Scientist: How does this 70-residue minibinder sit on its target, bacterial CDP-paratose 2-epimerase?

Target: MHEYYNEIVVPEKIQTVFEFFNTPENLQELMPSFMSFKLLTPGKLETKEGAVFDYIVKVFGIPNRWTTYITDYDPPYSFADIQLKGPNSYWHHVHTFKEVDNGTLVSDHIHYILPFGLIGKLGKAVVMGPLINSLFNHRSKVIKDKFGSV

Starting design: SQLGQFEEFMELFAEHARIKVDHGPATPREARRFLRKHARRFMRTNGITDPRLRRRMFRALRRFVRRFPD

Modelled complex:
């Protein structure tokens, strides 16, 4: 099982920052150029306890159906999601927001297992580690552009 | 059926919990709590109020919980 952890401080109030992530449509803004994201669930969506989102994630043009379930929801401090269905064998993402002296600390903690078998091992060794780093580097840049830097 | 949909979701939840226990971040007790929590959330979210259906869903839940003994 692999882990990824990232954190960033932005000069905004916790409620403002949390509300951005509490709006699933904003996830499209966070995607880097090698990924595309399309919600299949119609209408206005909100992240909340027990919410289910269906979407297509393309990585280098390869489409994957992804079903997300919100397992934990403690506004404005945290929420967590899992992959119910999708390309990974396991995916668990904890979003944490903490008030600090100069703004809000935004943290992402991910536990994941790549697709089963030899293909999954090759994907990890060559592709998946750098892709997750690239995704979260882009995510951090978008967040800094939106809310400012400290 | 609603019971069938419940059991499909519980299977997905149980698989997620099994992997987390097998790899060591979670204990069997935490897996059982996870299953109970999300079973109740399913019932609440889907407006499951019929007592007979709820009893059947709780009976099914016990089978999933037993997969995670101490």
């Amino acid at each position: 099982m692999h882990e990824y952890y990232n954190e960033i401080v932005v000069p905004e109030k916790i409620q403002t920052v949390f509300e951005f992530f509490n709006t699933p449509e904003n996830l499209q803004e966070l995607m880097p150029s090698f990924m595309s994201f399309k919600l299949l669930t119609p209408g206005k969506l909100e992240t909340k306890e027990g919410a289910v989102f269906d979407y297509i994630v393309k990585v280098f043009g390869i489409p994957n159906r992804w079903t997300t379930y919100i397992t934990d929801y403690d506004p404005p401090y945290s929420f967590a999601d899992i992959q119910l269905k999708g390309p990974n064998s396991y995916w668990h993402h904890v979003h944490t927001f903490k008030e600090v002296d100069n703004g809000t600390l935004v943290s992402d903690h991910i536990h994941y297992i790549l697709p089963f078998g030899l293909i999954g091992k090759l994907g990890k060794a060559v592709v998946m580690g750098p892709l997750i780093n690239s995704l979260f580097n882009h995510r951090s840049k978008v967040i800094k552009d939106k809310f400012g830097s400290v | 059926s609603q019971l069938g949909q419940f059991e499909e979701f519980m299977e997905l939840f149980a698989e997620h919990a099994r992997i987390k226990v097998d790899h060591g971040p979670a204990t069997p007790r935490e897996a059982r709590r996870f299953l109970r929590k999300h079973a109740r959330r399913f019932m609440r979210t889907n407006g499951i109020t019929d007592p007979r259906l709820r009893r059947r869903m709780f009976r099914a839940l016990r089978r999933f919980v037993r997969r995670f003994p101490d």

Colleague: Two helices lie across the target's strands. On the binder's first helix, F9, L12 and F13 gather around target L84, while H16, I19 and K20 meet target Y90. Binder H23 and P25 reach target M1. On the second helix, F34, K37, H38 and R41 face target E49, G50, Y69, T71 and D72. All structures and binding changes here are computed predictions, not laboratory measurements.

Scientist: Does replacing binder H38 with tyrosine, H38Y, weaken predicted binding?

Colleague: Yes, greatly. Histidine hydrogen-bonds to target Y69 and rests against both it and T71. With tyrosine, the binder has no reliably predicted placement. The larger ring may not fit, but there are no new contacts to check that against. H38 stays.

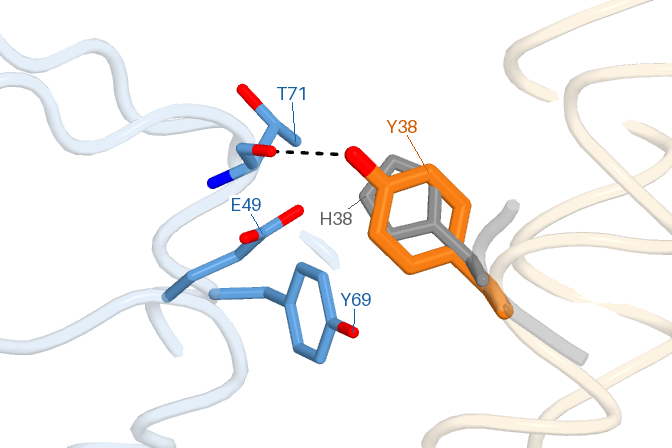
H38Y near target E49, Y69 and T71, with the old side chain gray, the new one orange and target residues blue. Throughout, dashed lines are the polar contacts of just the one model drawn; only those that persist from model to model count as bonds in the text.

Scientist: Is binding gained or reduced with T45N?

Colleague: Gained, in the prediction. Threonine, on the second helix, has no lasting contact, whereas asparagine hydrogen-bonds to the backbone of target G50. Its amide probably reaches where the shorter hydroxyl cannot. This becomes the working design, on which further replacements are made.

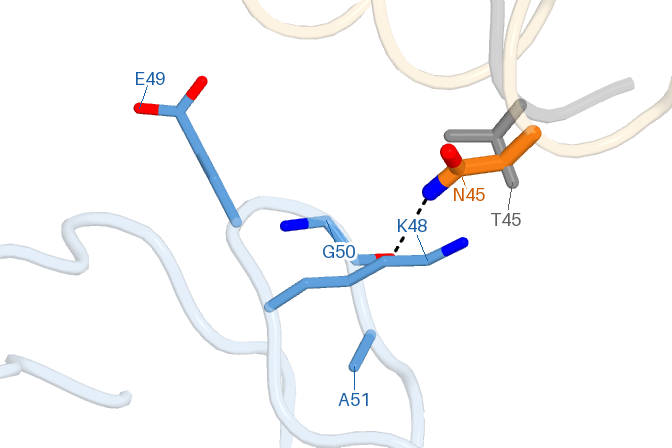
T45N beside target K48, E49, G50 and A51.

Scientist: Does L12V leave the target bound more firmly than the working design does?

Colleague: No, less firmly, as modelled. Leucine touches target L84 and K85, but the shorter valine reaches only L84. Binder F13 and H16 pick up contacts with target I82 and H92, respectively, apparently without compensating. Valine also suits helices less well. L12 stays.

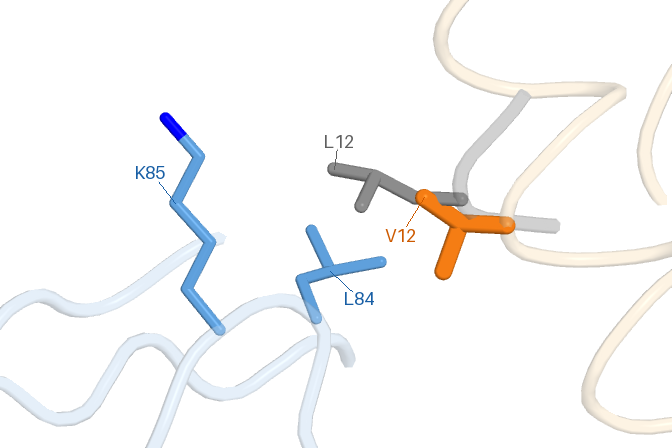
L12V with target L84 and K85.

Scientist: True or false: K37L would boost affinity.

Colleague: False; predicted affinity goes down. Lysine forms salt bridges with target E49 and D72 and a hydrogen bond to the backbone of T71. Leucine can do neither and loses touch with the target. Binder R41 and N45 gain backbone hydrogen bonds, yet this acidic patch seems to favor the lysine, which is kept.

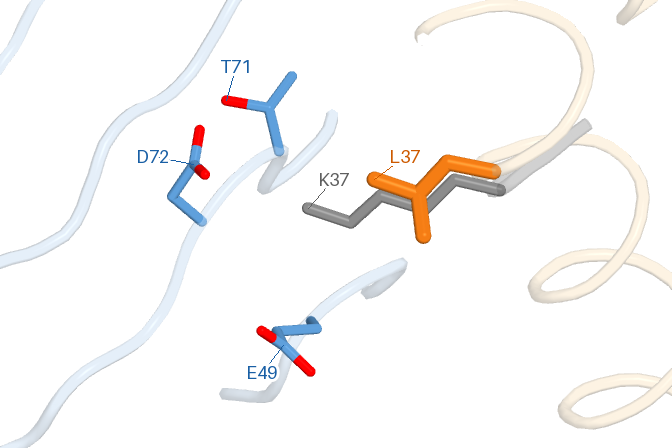
K37L with target E49, T71 and D72.

Scientist: Do F9L and F34N together give better affinity than the working design has?

Colleague: No, far poorer predicted affinity. F9 lies against target V52 and L84, while leucine only grazes L84. N34 gives up phenylalanine's faint contact with target T71 and I82. Elsewhere, binder L12 and K37 lose contacts, although R41 and N45 gain hydrogen bonds. This design cannot separate the two replacements, and neither is kept.

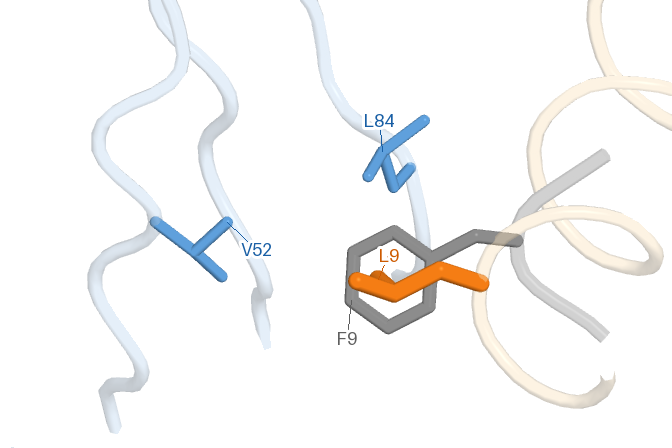
F9L with target V52 and L84.

Scientist: I wonder whether N45Q makes this a weaker binder.

Colleague: Yes, it is predicted to be weaker. Glutamine keeps the hydrogen bond to target G50's backbone, packs there, and adds a bond to E49's backbone. The contacts don't explain the decline, though a longer, more flexible side chain may cost more to hold still. N45 stays.

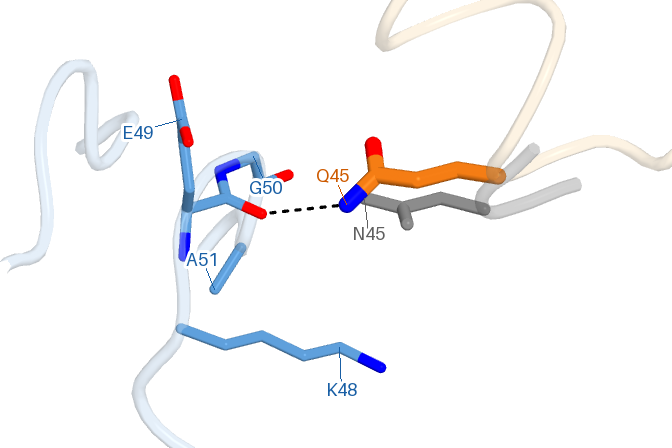
N45Q beside target K48, E49, G50 and A51.

Scientist: Is binding gained or reduced with R41V?

Colleague: Gained, by a large predicted margin. Arginine lies against target E49 and G50 and forms a salt bridge with E49. Valine simply rests on E49, while binder R44 takes over the salt bridge and N45 shifts its hydrogen bond from target G50's backbone to E49's. A compact side chain may let its neighbors settle better around this loop. V41 joins N45 in the working design.

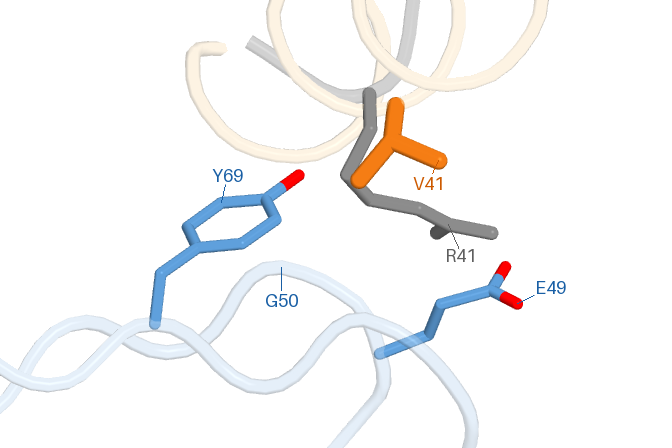
R41V with target E49, G50 and Y69.

Scientist: I'm curious whether F13W holds the target more firmly.

Colleague: No, about as firmly, by prediction. Phenylalanine spans target Y69 and L84, whereas tryptophan touches only Y69. The larger aromatic ring seems tolerated without adding anything, so F13 remains.

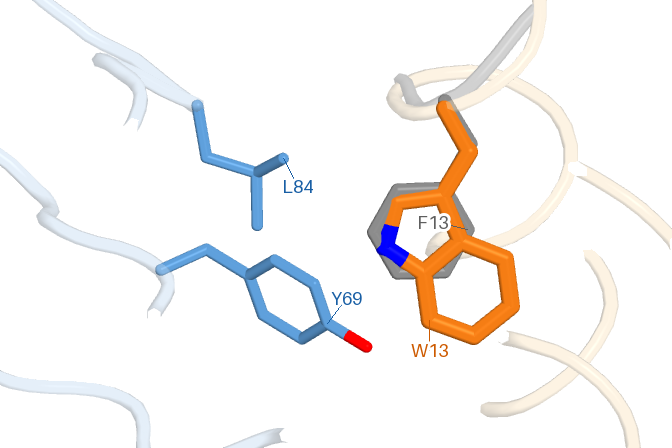
F13W with target Y69 and L84.

Scientist: True or false: I19Q would raise affinity.

Colleague: False; computed affinity stays about level. Both side chains lean on target Y90, suggesting that glutamine's methylene groups can stand in for isoleucine's hydrocarbon. The working design keeps I19.

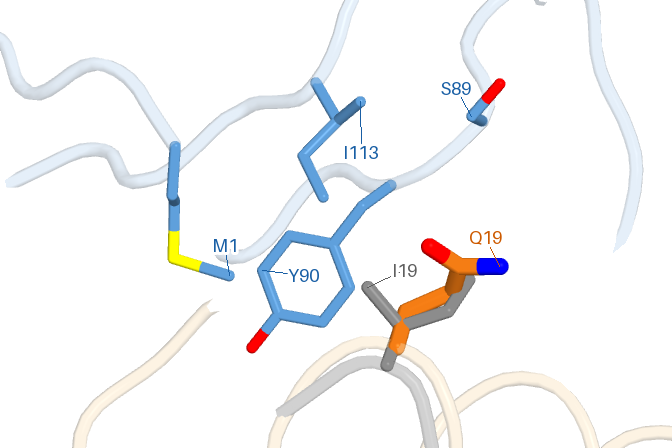
I19Q with target M1, S89, Y90 and I113.

Scientist: Does H16M combined with K37A give better affinity?

Colleague: No, much poorer affinity is predicted. Methionine preserves histidine's contacts with target I82 and Y90, but alanine loses lysine's links to target E49, D72 and T71. That echoes K37L, though a cost from H16M cannot be excluded. Both are dropped.

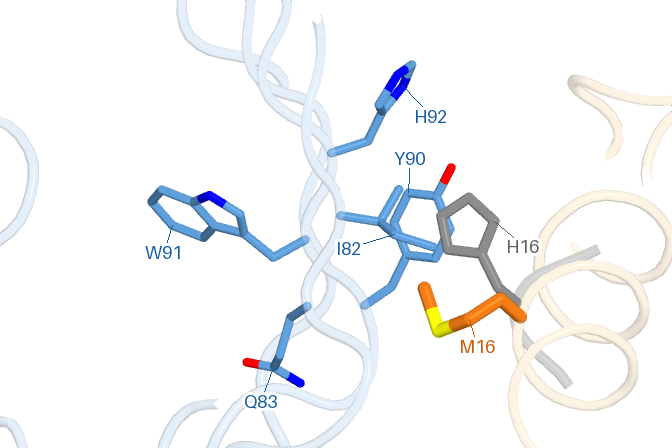
H16M with target I82, Y90 and H92.

Scientist: Do H23L and N45W make a weaker binder?

Colleague: Yes, far weaker in the prediction. At the end of the first helix, L23 keeps histidine's contact with target M1 but loses I113. W45 still hydrogen-bonds to target E49's backbone and spreads over K48, G50 and A51, while binder F9 leaves target V52. The bulky ring might shift the binder, but neither replacement is isolated, and neither is retained.

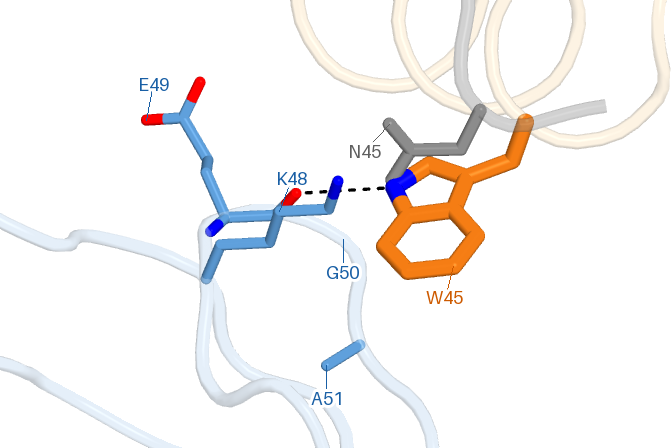
N45W beside target K48, E49, G50 and A51.

Scientist: Is binding gained or reduced with F13L plus H38R?

Colleague: Reduced, as modelled. L13 still touches target Y69 and L84. R38 keeps histidine's contacts and adds a salt bridge to target E49 and a hydrogen bond to T71's backbone. However, binder K37 loses its bonds to target T71 and D72, and binder F9 moves from target V52 to Y69. Arginine may compete with the adjacent lysine, or the lost aromatic ring may matter. The working design stands.

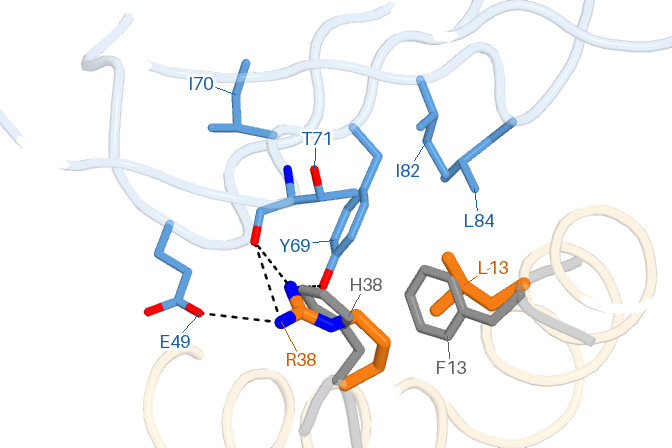
H38R and F13L with target E49, Y69, T71 and L84.

Scientist: Does H23F leave the target more firmly bound?

Colleague: No, the predicted hold is about the same. Phenylalanine meets target M1 and I113 just as histidine does, so the ring nitrogens appear dispensable. H23 stays.

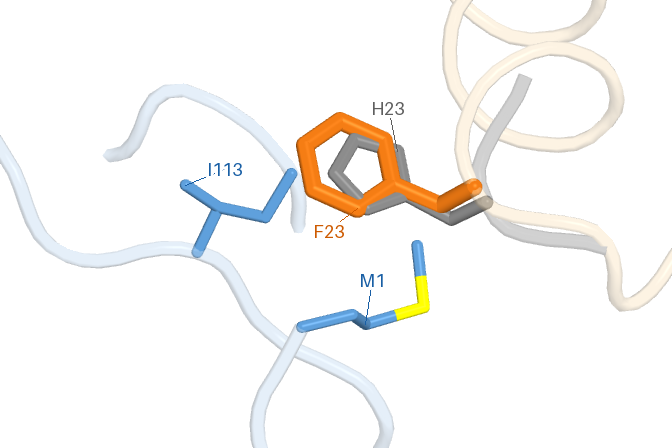
H23F with target M1 and I113.

Scientist: True or false: H23E would boost affinity.

Colleague: False; expected affinity stays roughly level. Glutamate keeps the contacts with target M1 and I113 and adds a hydrogen bond to M1's backbone. That bond may merely replace one to water, and the replacement is not adopted.

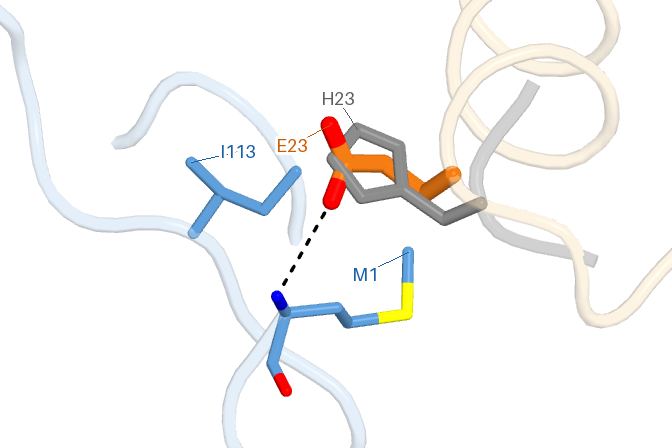
H23E with target M1 and I113.

Scientist: Does H23N give better affinity than the working design has?

Colleague: No, about equal predicted affinity, so H23 again remains. Asparagine touches target M1 but not I113. Leucine loses that same contact, which points toward N45W as the likelier problem in the earlier pair.

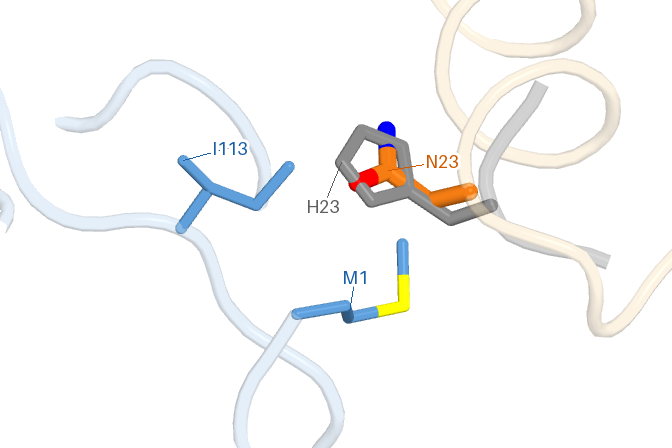
H23N with target M1 and I113.

Scientist: Do P25L and F34N together make this a weaker binder?

Colleague: Not weaker; the prediction is stronger, in fact. In the binder's loop, proline only brushes target M1, whereas leucine settles against target H111. N34 gives up phenylalanine's contact with target T71. The first helix also adjusts: binder E8 gains a salt bridge to target K85, F9 trades target V52 for Y69, F13 trades target L84 for I82, and H23 leaves target I113. Leucine's reach is a plausible cause, but the credit belongs to the pair, and both enter the working design.

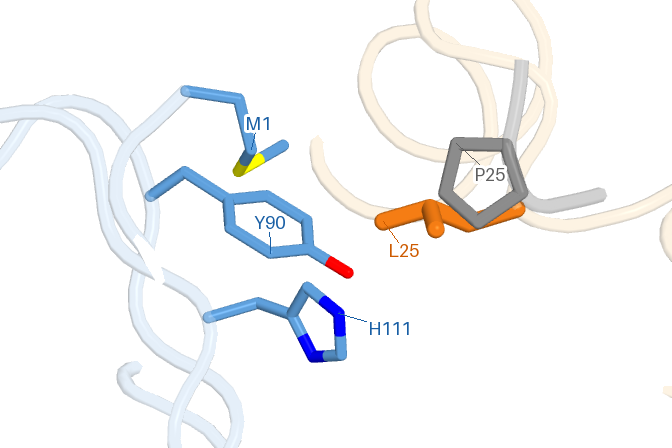
P25L with target M1, Y90 and H111.

Scientist: Is binding gained or reduced with F13R and I19V?

Colleague: Reduced, according to the prediction. R13 keeps phenylalanine's contact with target Y69 but loses I82, while V19 still meets target Y90. Binder K37 gains a hydrogen bond to target T71's backbone. A charge in the largely hydrophobic patch around position 13 could be costly, although valine may contribute too. Neither is kept.

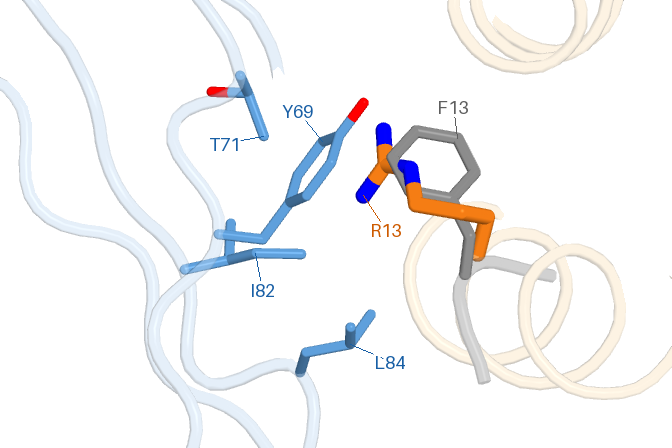
F13R with target Y69, T71, I82 and L84.

Scientist: Which design ranks best overall?

Colleague: The one carrying P25L, F34N, R41V and T45N. Its interface is confidently modelled, and it is predicted to bind far better than the start.

Its sequence: SQLGQFEEFMELFAEHARIKVDHGLATPREARRNLRKHARVFMRNNGITDPRLRRRMFRALRRFVRRFPD

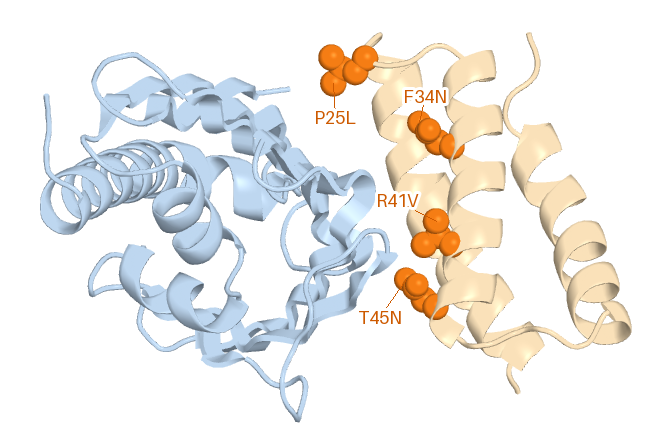
The final complex, with the target pale blue, the binder pale orange and side chains that differ from the start as orange spheres.

Scientist: What does this target want from a binder?

Colleague: On the second helix, the predictions favor lysine at 37 for target E49 and D72, and histidine at 38 against target Y69 and T71. Around target E49, they favor compact valine at 41, with R44 supplying the salt bridge and asparagine at 45 bonding to the backbone.

On the first helix, they favor leucine's reach at 12 across target L84 and K85. The best design also has aromatic rings at 9 and 13 over target Y69, I82 and L84, H16 against target I82 and Y90, and E8 paired with target K85, though their individual worth is less certain. Leucine at 25, by target H111, is favored together with asparagine at 34. Binder position 23 accepts varied side chains, and 19 tolerates glutamine.

The predictions argue against tyrosine at binder position 38, valine at 12, removing the charge at 37, and enlarging 45. Extra contacts alone are a poor guide, since glutamine at 45 touches more of the target yet ranks lower, while valine at 41 touches less and ranks far higher.